The starting design is a 124-residue nanobody modelled against a DUF982 domain-containing protein from Rhizobium. Residues are numbered sequentially along each chain shown, not by an antibody scheme.

Target sequence: MRSEARTPSLIHWSAPVHVRVGHGSSESIFGPEAAVEYLRYRWPARSNQHYLNAMRACTAAIDRSQSPDFARDAFIAACIEADMLA

Starting design: QVQLVESGGGLVQAGGSLRLSCAASGFTLDDYVDAWFRRAPGKEREFVAAIFGNTGPTYYTDSVKGRFTISRDHAKNTVSLQMNSLRPEDTAVYYCARIDLGSSSSSSPFKTYWGQGTRVTVSA

Here is the predicted structure of the unmutated complex.
């Protein structure tokens, strides 16, 4: 298939996930790309599997090999486990 | 007006089973998660299990996978935690929680409602 040059569009969840990173204000995470940034660079130290599951699910959603809604649930579960829902 | 009431706790020997129940009343939420947490004496509260929506998906902390099952009975407006193969380290007060994913306040975007807790003691 011949692909025209196109700007990648961000995947947005139907409703954001509200999180607090450290002592900062709460933030709204609107999709799996933003979620991966938080998991990779702004997540407090965690050693549990729901962090890893959320990273896999959100990365797969970005690659369009996983449902965005599944990724949102996985991210929320990681937030619940880490006590980060704002 | 909203309320979560846990039941089903008690004393059980290692290897035994218990079923916790959480009766929910007064809620009008469209988007929420039901979860169980536990707090052992002298320790911080920790996540145990969660169920999204009416039928899932479900998530479990590592130490309870394969032994605990969270489920929801929509008709009875209850969420349950079936606990099998219990170990002494499962001894804790277990709390039911409902997390409103639809709240929109910037200072408290999600609101969590808590039950009073039910005690589980697992003897060796």
């Amino acid at each position: 298939m011949r692909s025209e040059a196109r700007t990648p569009s961000l995947i947005h969840w139907s409703a954001p996930v509200h999180v607090r990173v450290g002592h900062g204000s709460s933030e709204s995470i609107f999709g799996p790309e933003a979620a991966v940034e938080y998991l990779r660079y702004r997540w407090p130290a965690r050693s549990n599997q729901h962090y890893l599951n959320a990273m896999r699910a959100c990365t797969a959603a970005i690659d369009r090999s996983q449902s965005p809604d599944f990724a949102r649930d996985a991210f929320i579960a990681a937030c619940i486990e880490a006590d980060m829902l704002a | 007006q909203v309320q979560l009431v846990e039941s089903g706790g008690g004393l059980v020997q290692a290897g035994g089973s218990l079923r916790l129940s959480c009766a929910a009343s007064g809620f009008t939420l469209d988007d929420y998660v039901d979860a169980w947490f536990r707090r052992a004496p002298g320790k911080e509260r920790e996540f145990v299990a969660a169920i999204f929506g009416n039928t899932g998906p479900t998530y479990y902390t590592d130490s309870v996978k394969g032994r605990f099952t969270i489920s929801r009975d929509h008709a009875k407006n209850t969420v349950s935690l079936q606990m099998n193969s219990l170990r002494p380290e499962d001894t804790a007060v277990y709390y039911c929680a409902r997390i409103d994913l639809g709240s929109s306040s910037s200072s408290s975007p999600f609101k969590t409602y808590w039950g009073q807790g039910t005690r589980v003691t697992v003897s060796a």

The binder sits mainly on a helical face of the target. In CDR2, Phe52, Pro57 and Tyr59 cover the stretch from target Asp73 to Ala77, while CDR1 Asp31 forms a salt bridge with target Arg72. Framework Phe37 and Phe47 join CDR3 Ile99 around target Ile80, and other framework residues reach target Gln49 and His50. Further along CDR3, Pro109 and Phe110 meet the end of the target chain. Every structure and outcome here reflects a computational view of the interface, not a laboratory result. Each design is compared with the reference, the best design up to that point.

The first design carries V33L in CDR1, where Val33 only grazes target Ile80. With leucine present, the binder's predicted hold on the target stays about the same. Leu33 rests against Ile80, and the backbone of binder Leu101 gains a hydrogen bond to target Arg72. However, binder Phe47, Phe52 and Ile99 lose their packing with target Glu81, Ala77 and Ile80, respectively, so gains and losses may cancel. Val33 stays.

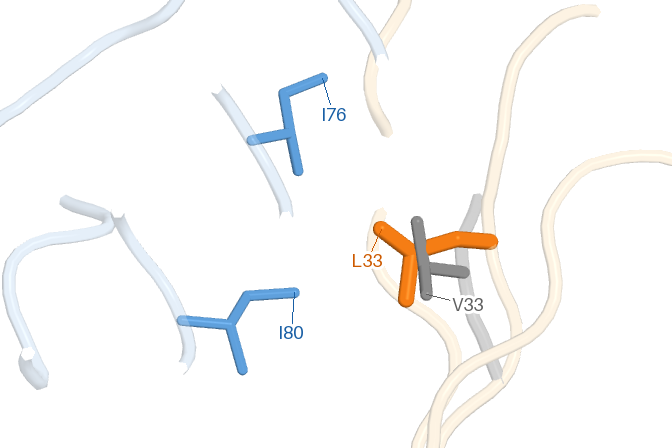
V33L is shown beside target Ile76 and Ile80, with the old side chain in gray, the new one in orange and target residues in blue. Dashes in these pictures mark polar contacts in a single prediction; the text counts only contacts that most of the models share.

Y59K replaces a CDR2 tyrosine that lies against target His50, Asp73, Ala74 and Ala77 and hydrogen-bonds to the Ala74 backbone. With Y59K, the binder is predicted to hold the target less firmly, and the substitution is dropped. The design has no reliable pose from which to read contacts. A flexible, charged lysine is probably a poor replacement for a broad ring lying over small alanine side chains.

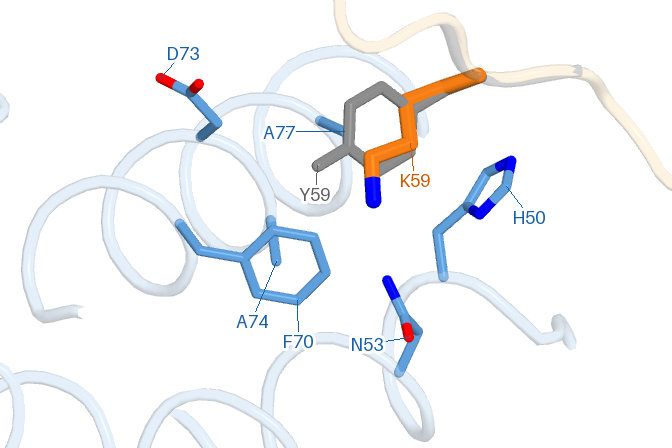
The Y59K variant is laid onto the earlier design's pose, with target His50, Asn53, Phe70, Asp73, Ala74 and Ala77.

S103K alters a CDR3 serine that makes no lasting contact with the target. In predicted binding, this design roughly matches the reference, which is retained. Lys103 finds no steady partner either, suggesting that its added length and charge are tolerated because they lie outside the interface.

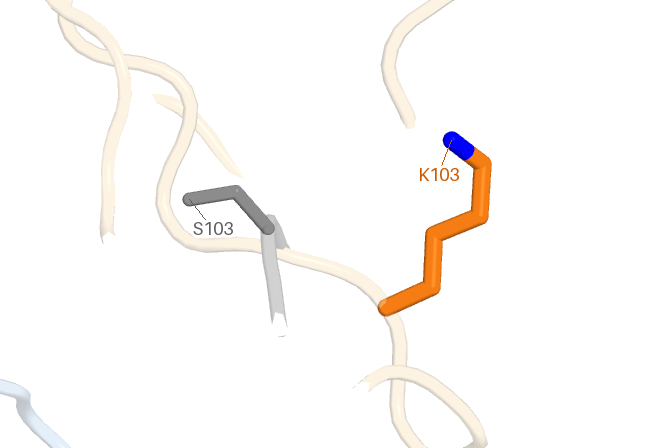
S103K is shown with the old binder laid onto the new pose and no target residue near enough to draw.

D31L puts leucine in place of the CDR1 aspartate that pairs with target Arg72. The computed result is a loss in affinity, so Asp31 remains. The variant cannot be placed on the target with confidence. Leucine is similar to aspartate in shape but has no charge, making loss of the salt bridge the likely cause.

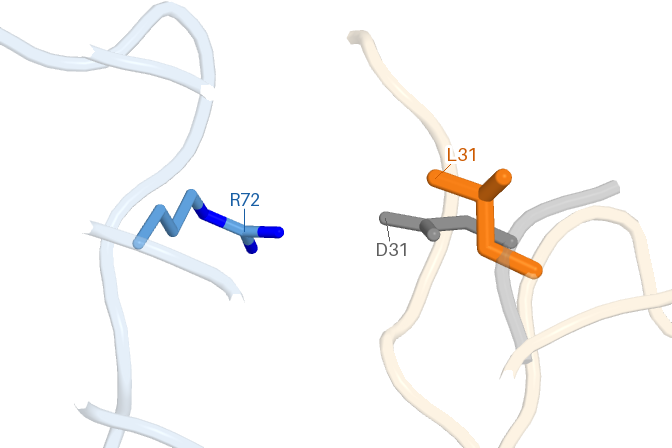
D31L is shown with target Arg72.

P57A changes the CDR2 proline that rests on target Asp73. Provided P57A is present, the binder's hold is expected to tighten, and this design becomes the reference. Ala57 only brushes Asp73, but nearby binder Thr55 now hydrogen-bonds to that residue. Removing the proline ring may let the loop adjust and offer the carboxylate a hydroxyl, a more suitable partner than a nonpolar surface.

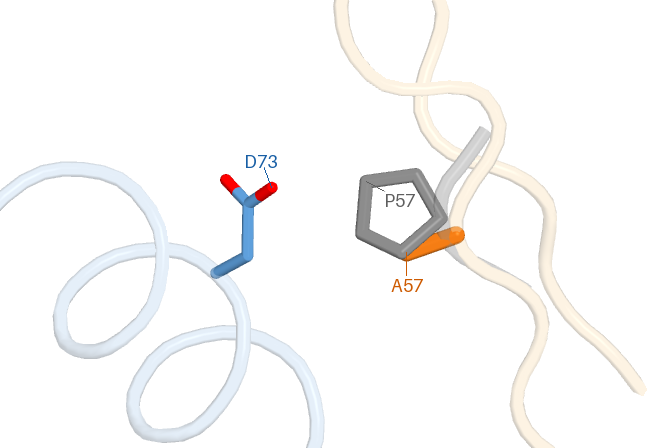
P57A is shown with target Asp73.

Y59N is made on this new reference, in which Tyr59 lies over target His50, Ala74 and Ala77. With asparagine there, the modelled binder holds the target far less firmly, and the tyrosine is kept. No dependable pose emerges. As with lysine, the probable cost is the missing aromatic surface, which a short polar amide cannot supply.

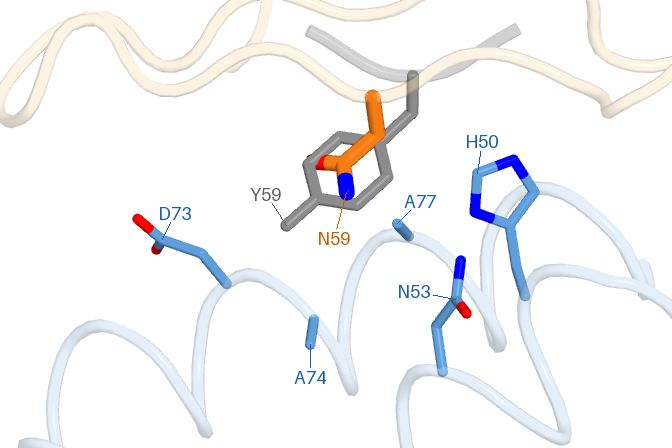
Y59N is shown with target His50, Asn53, Asp73, Ala74 and Ala77.

T55S removes a methyl group from the CDR2 threonine that hydrogen-bonds to target Asp73. The design outperforms the reference in predicted binding, making P57A+T55S the new reference. Ser55 keeps the bond to Asp73, while a backbone hydrogen bond from binder Ser105 to target His18 disappears. These contacts do not explain the gain, although an unbranched side chain might orient its hydroxyl more easily.

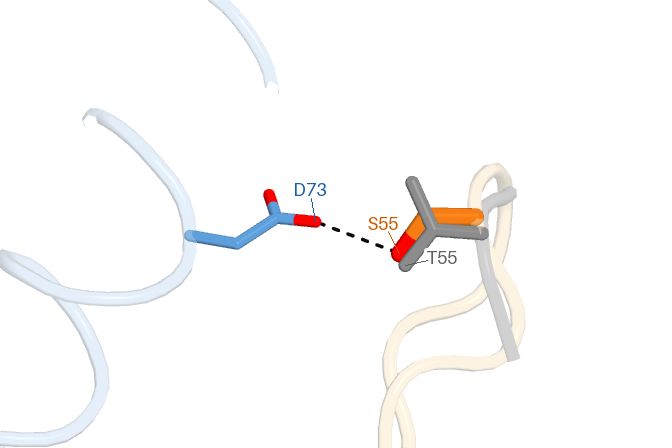
T55S is shown with target Asp73.

F110S replaces a CDR3 phenylalanine that lies against target Val17, His18 and Leu85 and shares a backbone-to-backbone hydrogen bond with target Ala86. The variant shows a gain in computed affinity, and the reference becomes P57A+T55S+F110S. Ser110 preserves the backbone bond and also bonds to the Ala86 backbone through its hydroxyl. Elsewhere, binder Val33 settles onto target Ile80, and binder Ile99 loses its packing with Leu85. The added polar bond and a small change in seating may together outweigh the lost ring contacts.

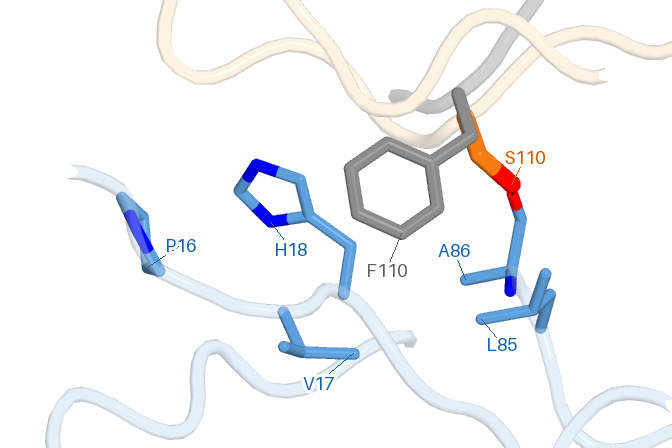
F110S is shown with target Pro16, Val17, His18, Leu85 and Ala86.

V33T introduces a hydroxyl where binder Val33 now rests on target Ile80. With this substitution present, the predicted hold loosens, and valine is retained. Thr33 still touches Ile80, so the difference probably lies in polarity. Threonine has nearly the shape of valine but brings a polar group to a hydrocarbon contact, whereas the leucine tolerated earlier keeps that contact nonpolar.

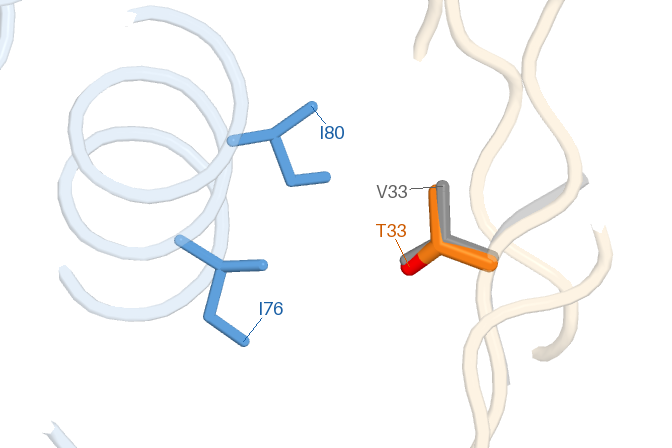
V33T is shown with target Ile76 and Ile80.

S108Q lengthens a CDR3 residue whose backbone hydrogen-bonds to target His18. With S108Q, the binder is predicted to hold the target about as firmly as before, and the reference stands. Gln108 makes the same bond, which plausibly depends little on the side chain because the main chain provides it.

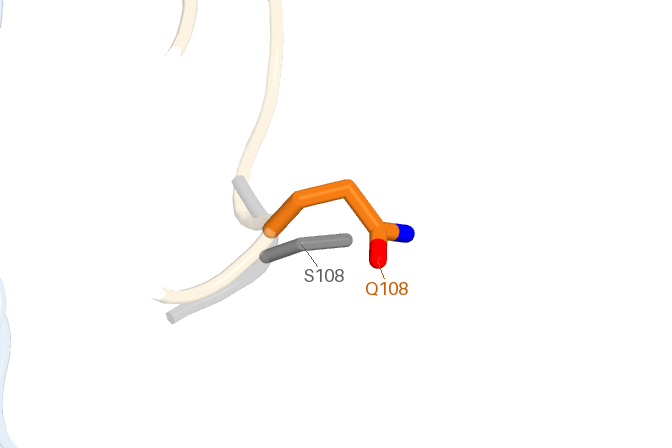
S108Q is shown with no target residue close enough to be drawn.

S107G removes the side chain of the neighbouring serine, which makes only glancing contact with target His18. Its computed standing is about level with the reference, so it is not carried forward. Gly107 touches His18 just as lightly, and binder Pro109 loses its packing against target Ala86. Neither that packing nor the serine hydroxyl appears critical in this setting.

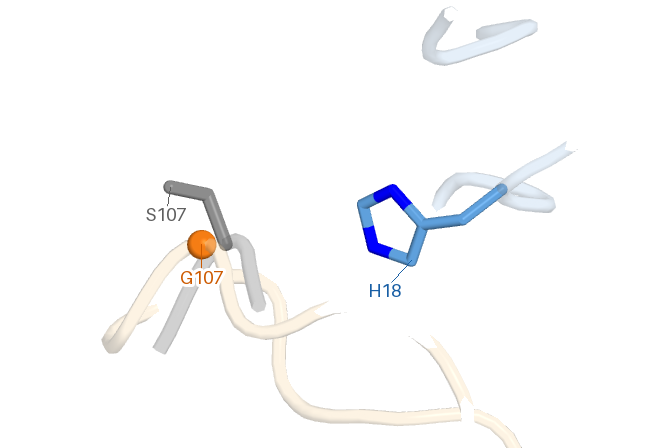
S107G is shown with target His18.

D31N converts the binder carboxylate paired with target Arg72 into a neutral amide. The prediction is a large loss in affinity, and the reference is unchanged. Asn31 makes only marginal contact with Arg72. Because asparagine retains the size and much of the polarity of aspartate, the comparison points to negative charge as the property that matters.

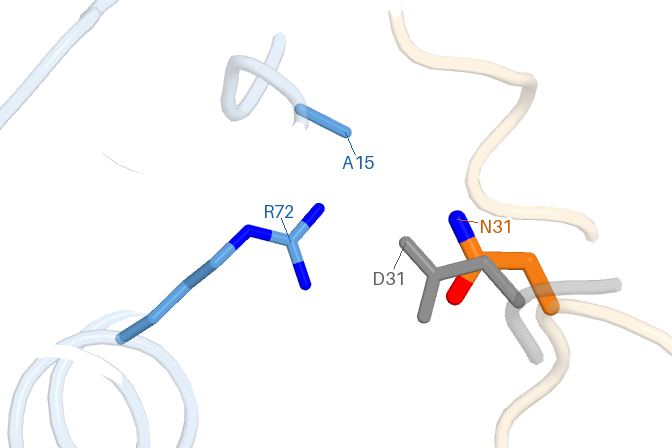
D31N is shown with target Ala15 and Arg72.

D31F exchanges the same salt-bridging aspartate for an aromatic residue. With phenylalanine present, the hold on the target is expected to loosen greatly, and the design is set aside. Its pose is too uncertain to assign contacts. Aromatic rings can stack against arginine, but nothing here suggests that such an interaction replaces the charge pair with target Arg72.

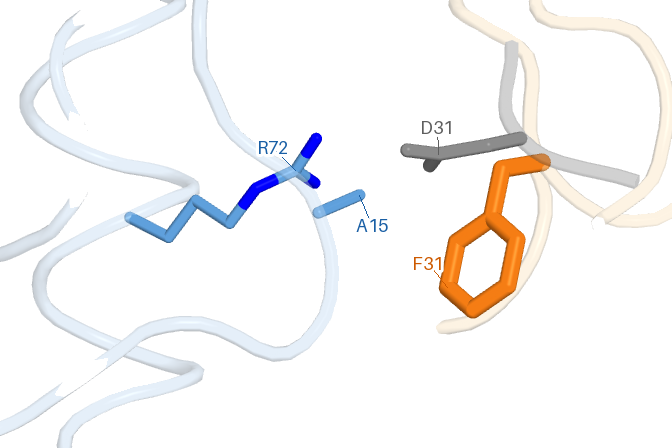
The D31F variant is laid onto the earlier design's pose, with target Ala15 and Arg72.

P109V replaces the CDR3 proline that sits against target Ala86. The modelled binder holds the target about as firmly with valine, and Pro109 stays in the reference. Val109 makes the same contact, suggesting that a compact nonpolar side chain serves here without the backbone constraint of proline.

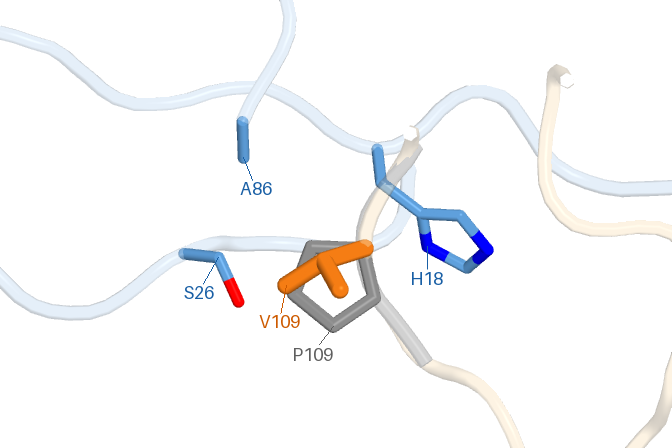
P109V is shown with target His18, Ser26 and Ala86.

Y59N is also made on the P57A+T55S+F110S reference, where Tyr59 still covers target His50, Ala74 and Ala77. The design falls far below the reference in predicted binding and is not adopted. The binder shifts on the target, leaving Asn59 in faint contact with target Asp83. Binder Phe47 loses its packing with target Glu81, as does binder Pro109 with target Ala86. The tyrosine therefore seems to help set the position of the whole binder.

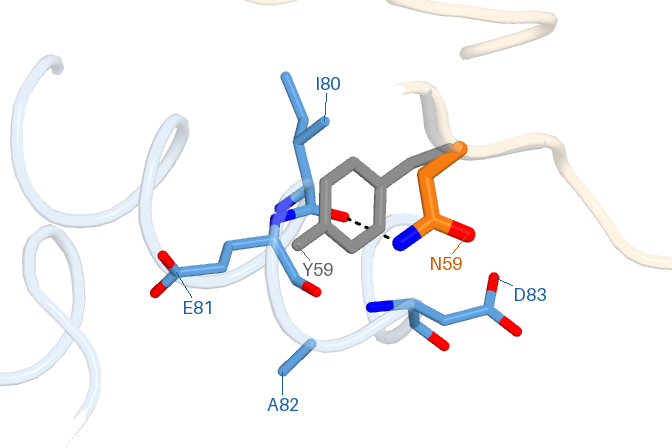
Y59N is shown with the old binder laid onto the new pose, beside target Ile80, Glu81, Ala82 and Asp83.

D31G removes the binder side chain that bridges to target Arg72. Computed affinity falls, and Asp31 is retained. Gly31 has no persistent contact with the target, again consistent with a need for the charge pair. The contacts do not explain why glycine costs less than asparagine or phenylalanine.

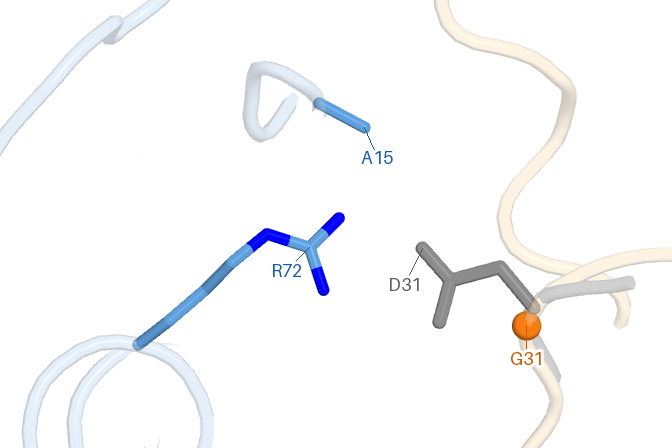
D31G is shown with target Ala15 and Arg72.

The best design overall is P57A+T55S+F110S. It is predicted to bind far better than the starting design, and its interface is modelled with confidence.

Final design: QVQLVESGGGLVQAGGSLRLSCAASGFTLDDYVDAWFRRAPGKEREFVAAIFGNSGATYYTDSVKGRFTISRDHAKNTVSLQMNSLRPEDTAVYYCARIDLGSSSSSSPSKTYWGQGTRVTVSA

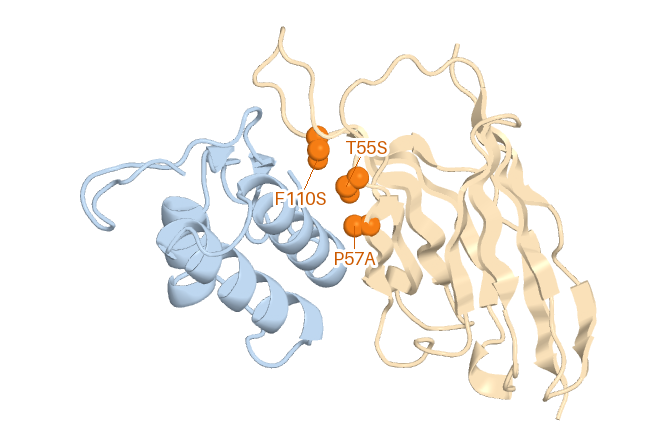
The whole final complex is shown with the target in pale blue, the binder in pale orange and the side chains changed by P57A+T55S+F110S as orange spheres.

Against this target, the predictions favor a binder with a negative charge at position 31 facing target Arg72 and a tyrosine at position 59 lying over target His50, Ala74 and Ala77. Target Ile76 and Ile80 form a nonpolar patch covered by binder Val33, Phe37, Phe47, Phe52, Ile99 and Leu101. Of these positions only 33 is varied, and it does best with a nonpolar side chain such as valine or leucine.

Around that core, the predictions favor small residues: alanine at binder position 57, serine at 55 to hydrogen-bond with target Asp73, and serine at 110 to engage the backbone of target Ala86. Binder positions 103, 107, 108 and 109 tolerate the substitutions examined without a clear benefit. The changes to avoid, on this computed evidence, are removing the charge of Asp31, exchanging the Tyr59 ring for a nonaromatic polar or charged side chain, and placing a polar group at position 33 against target Ile80.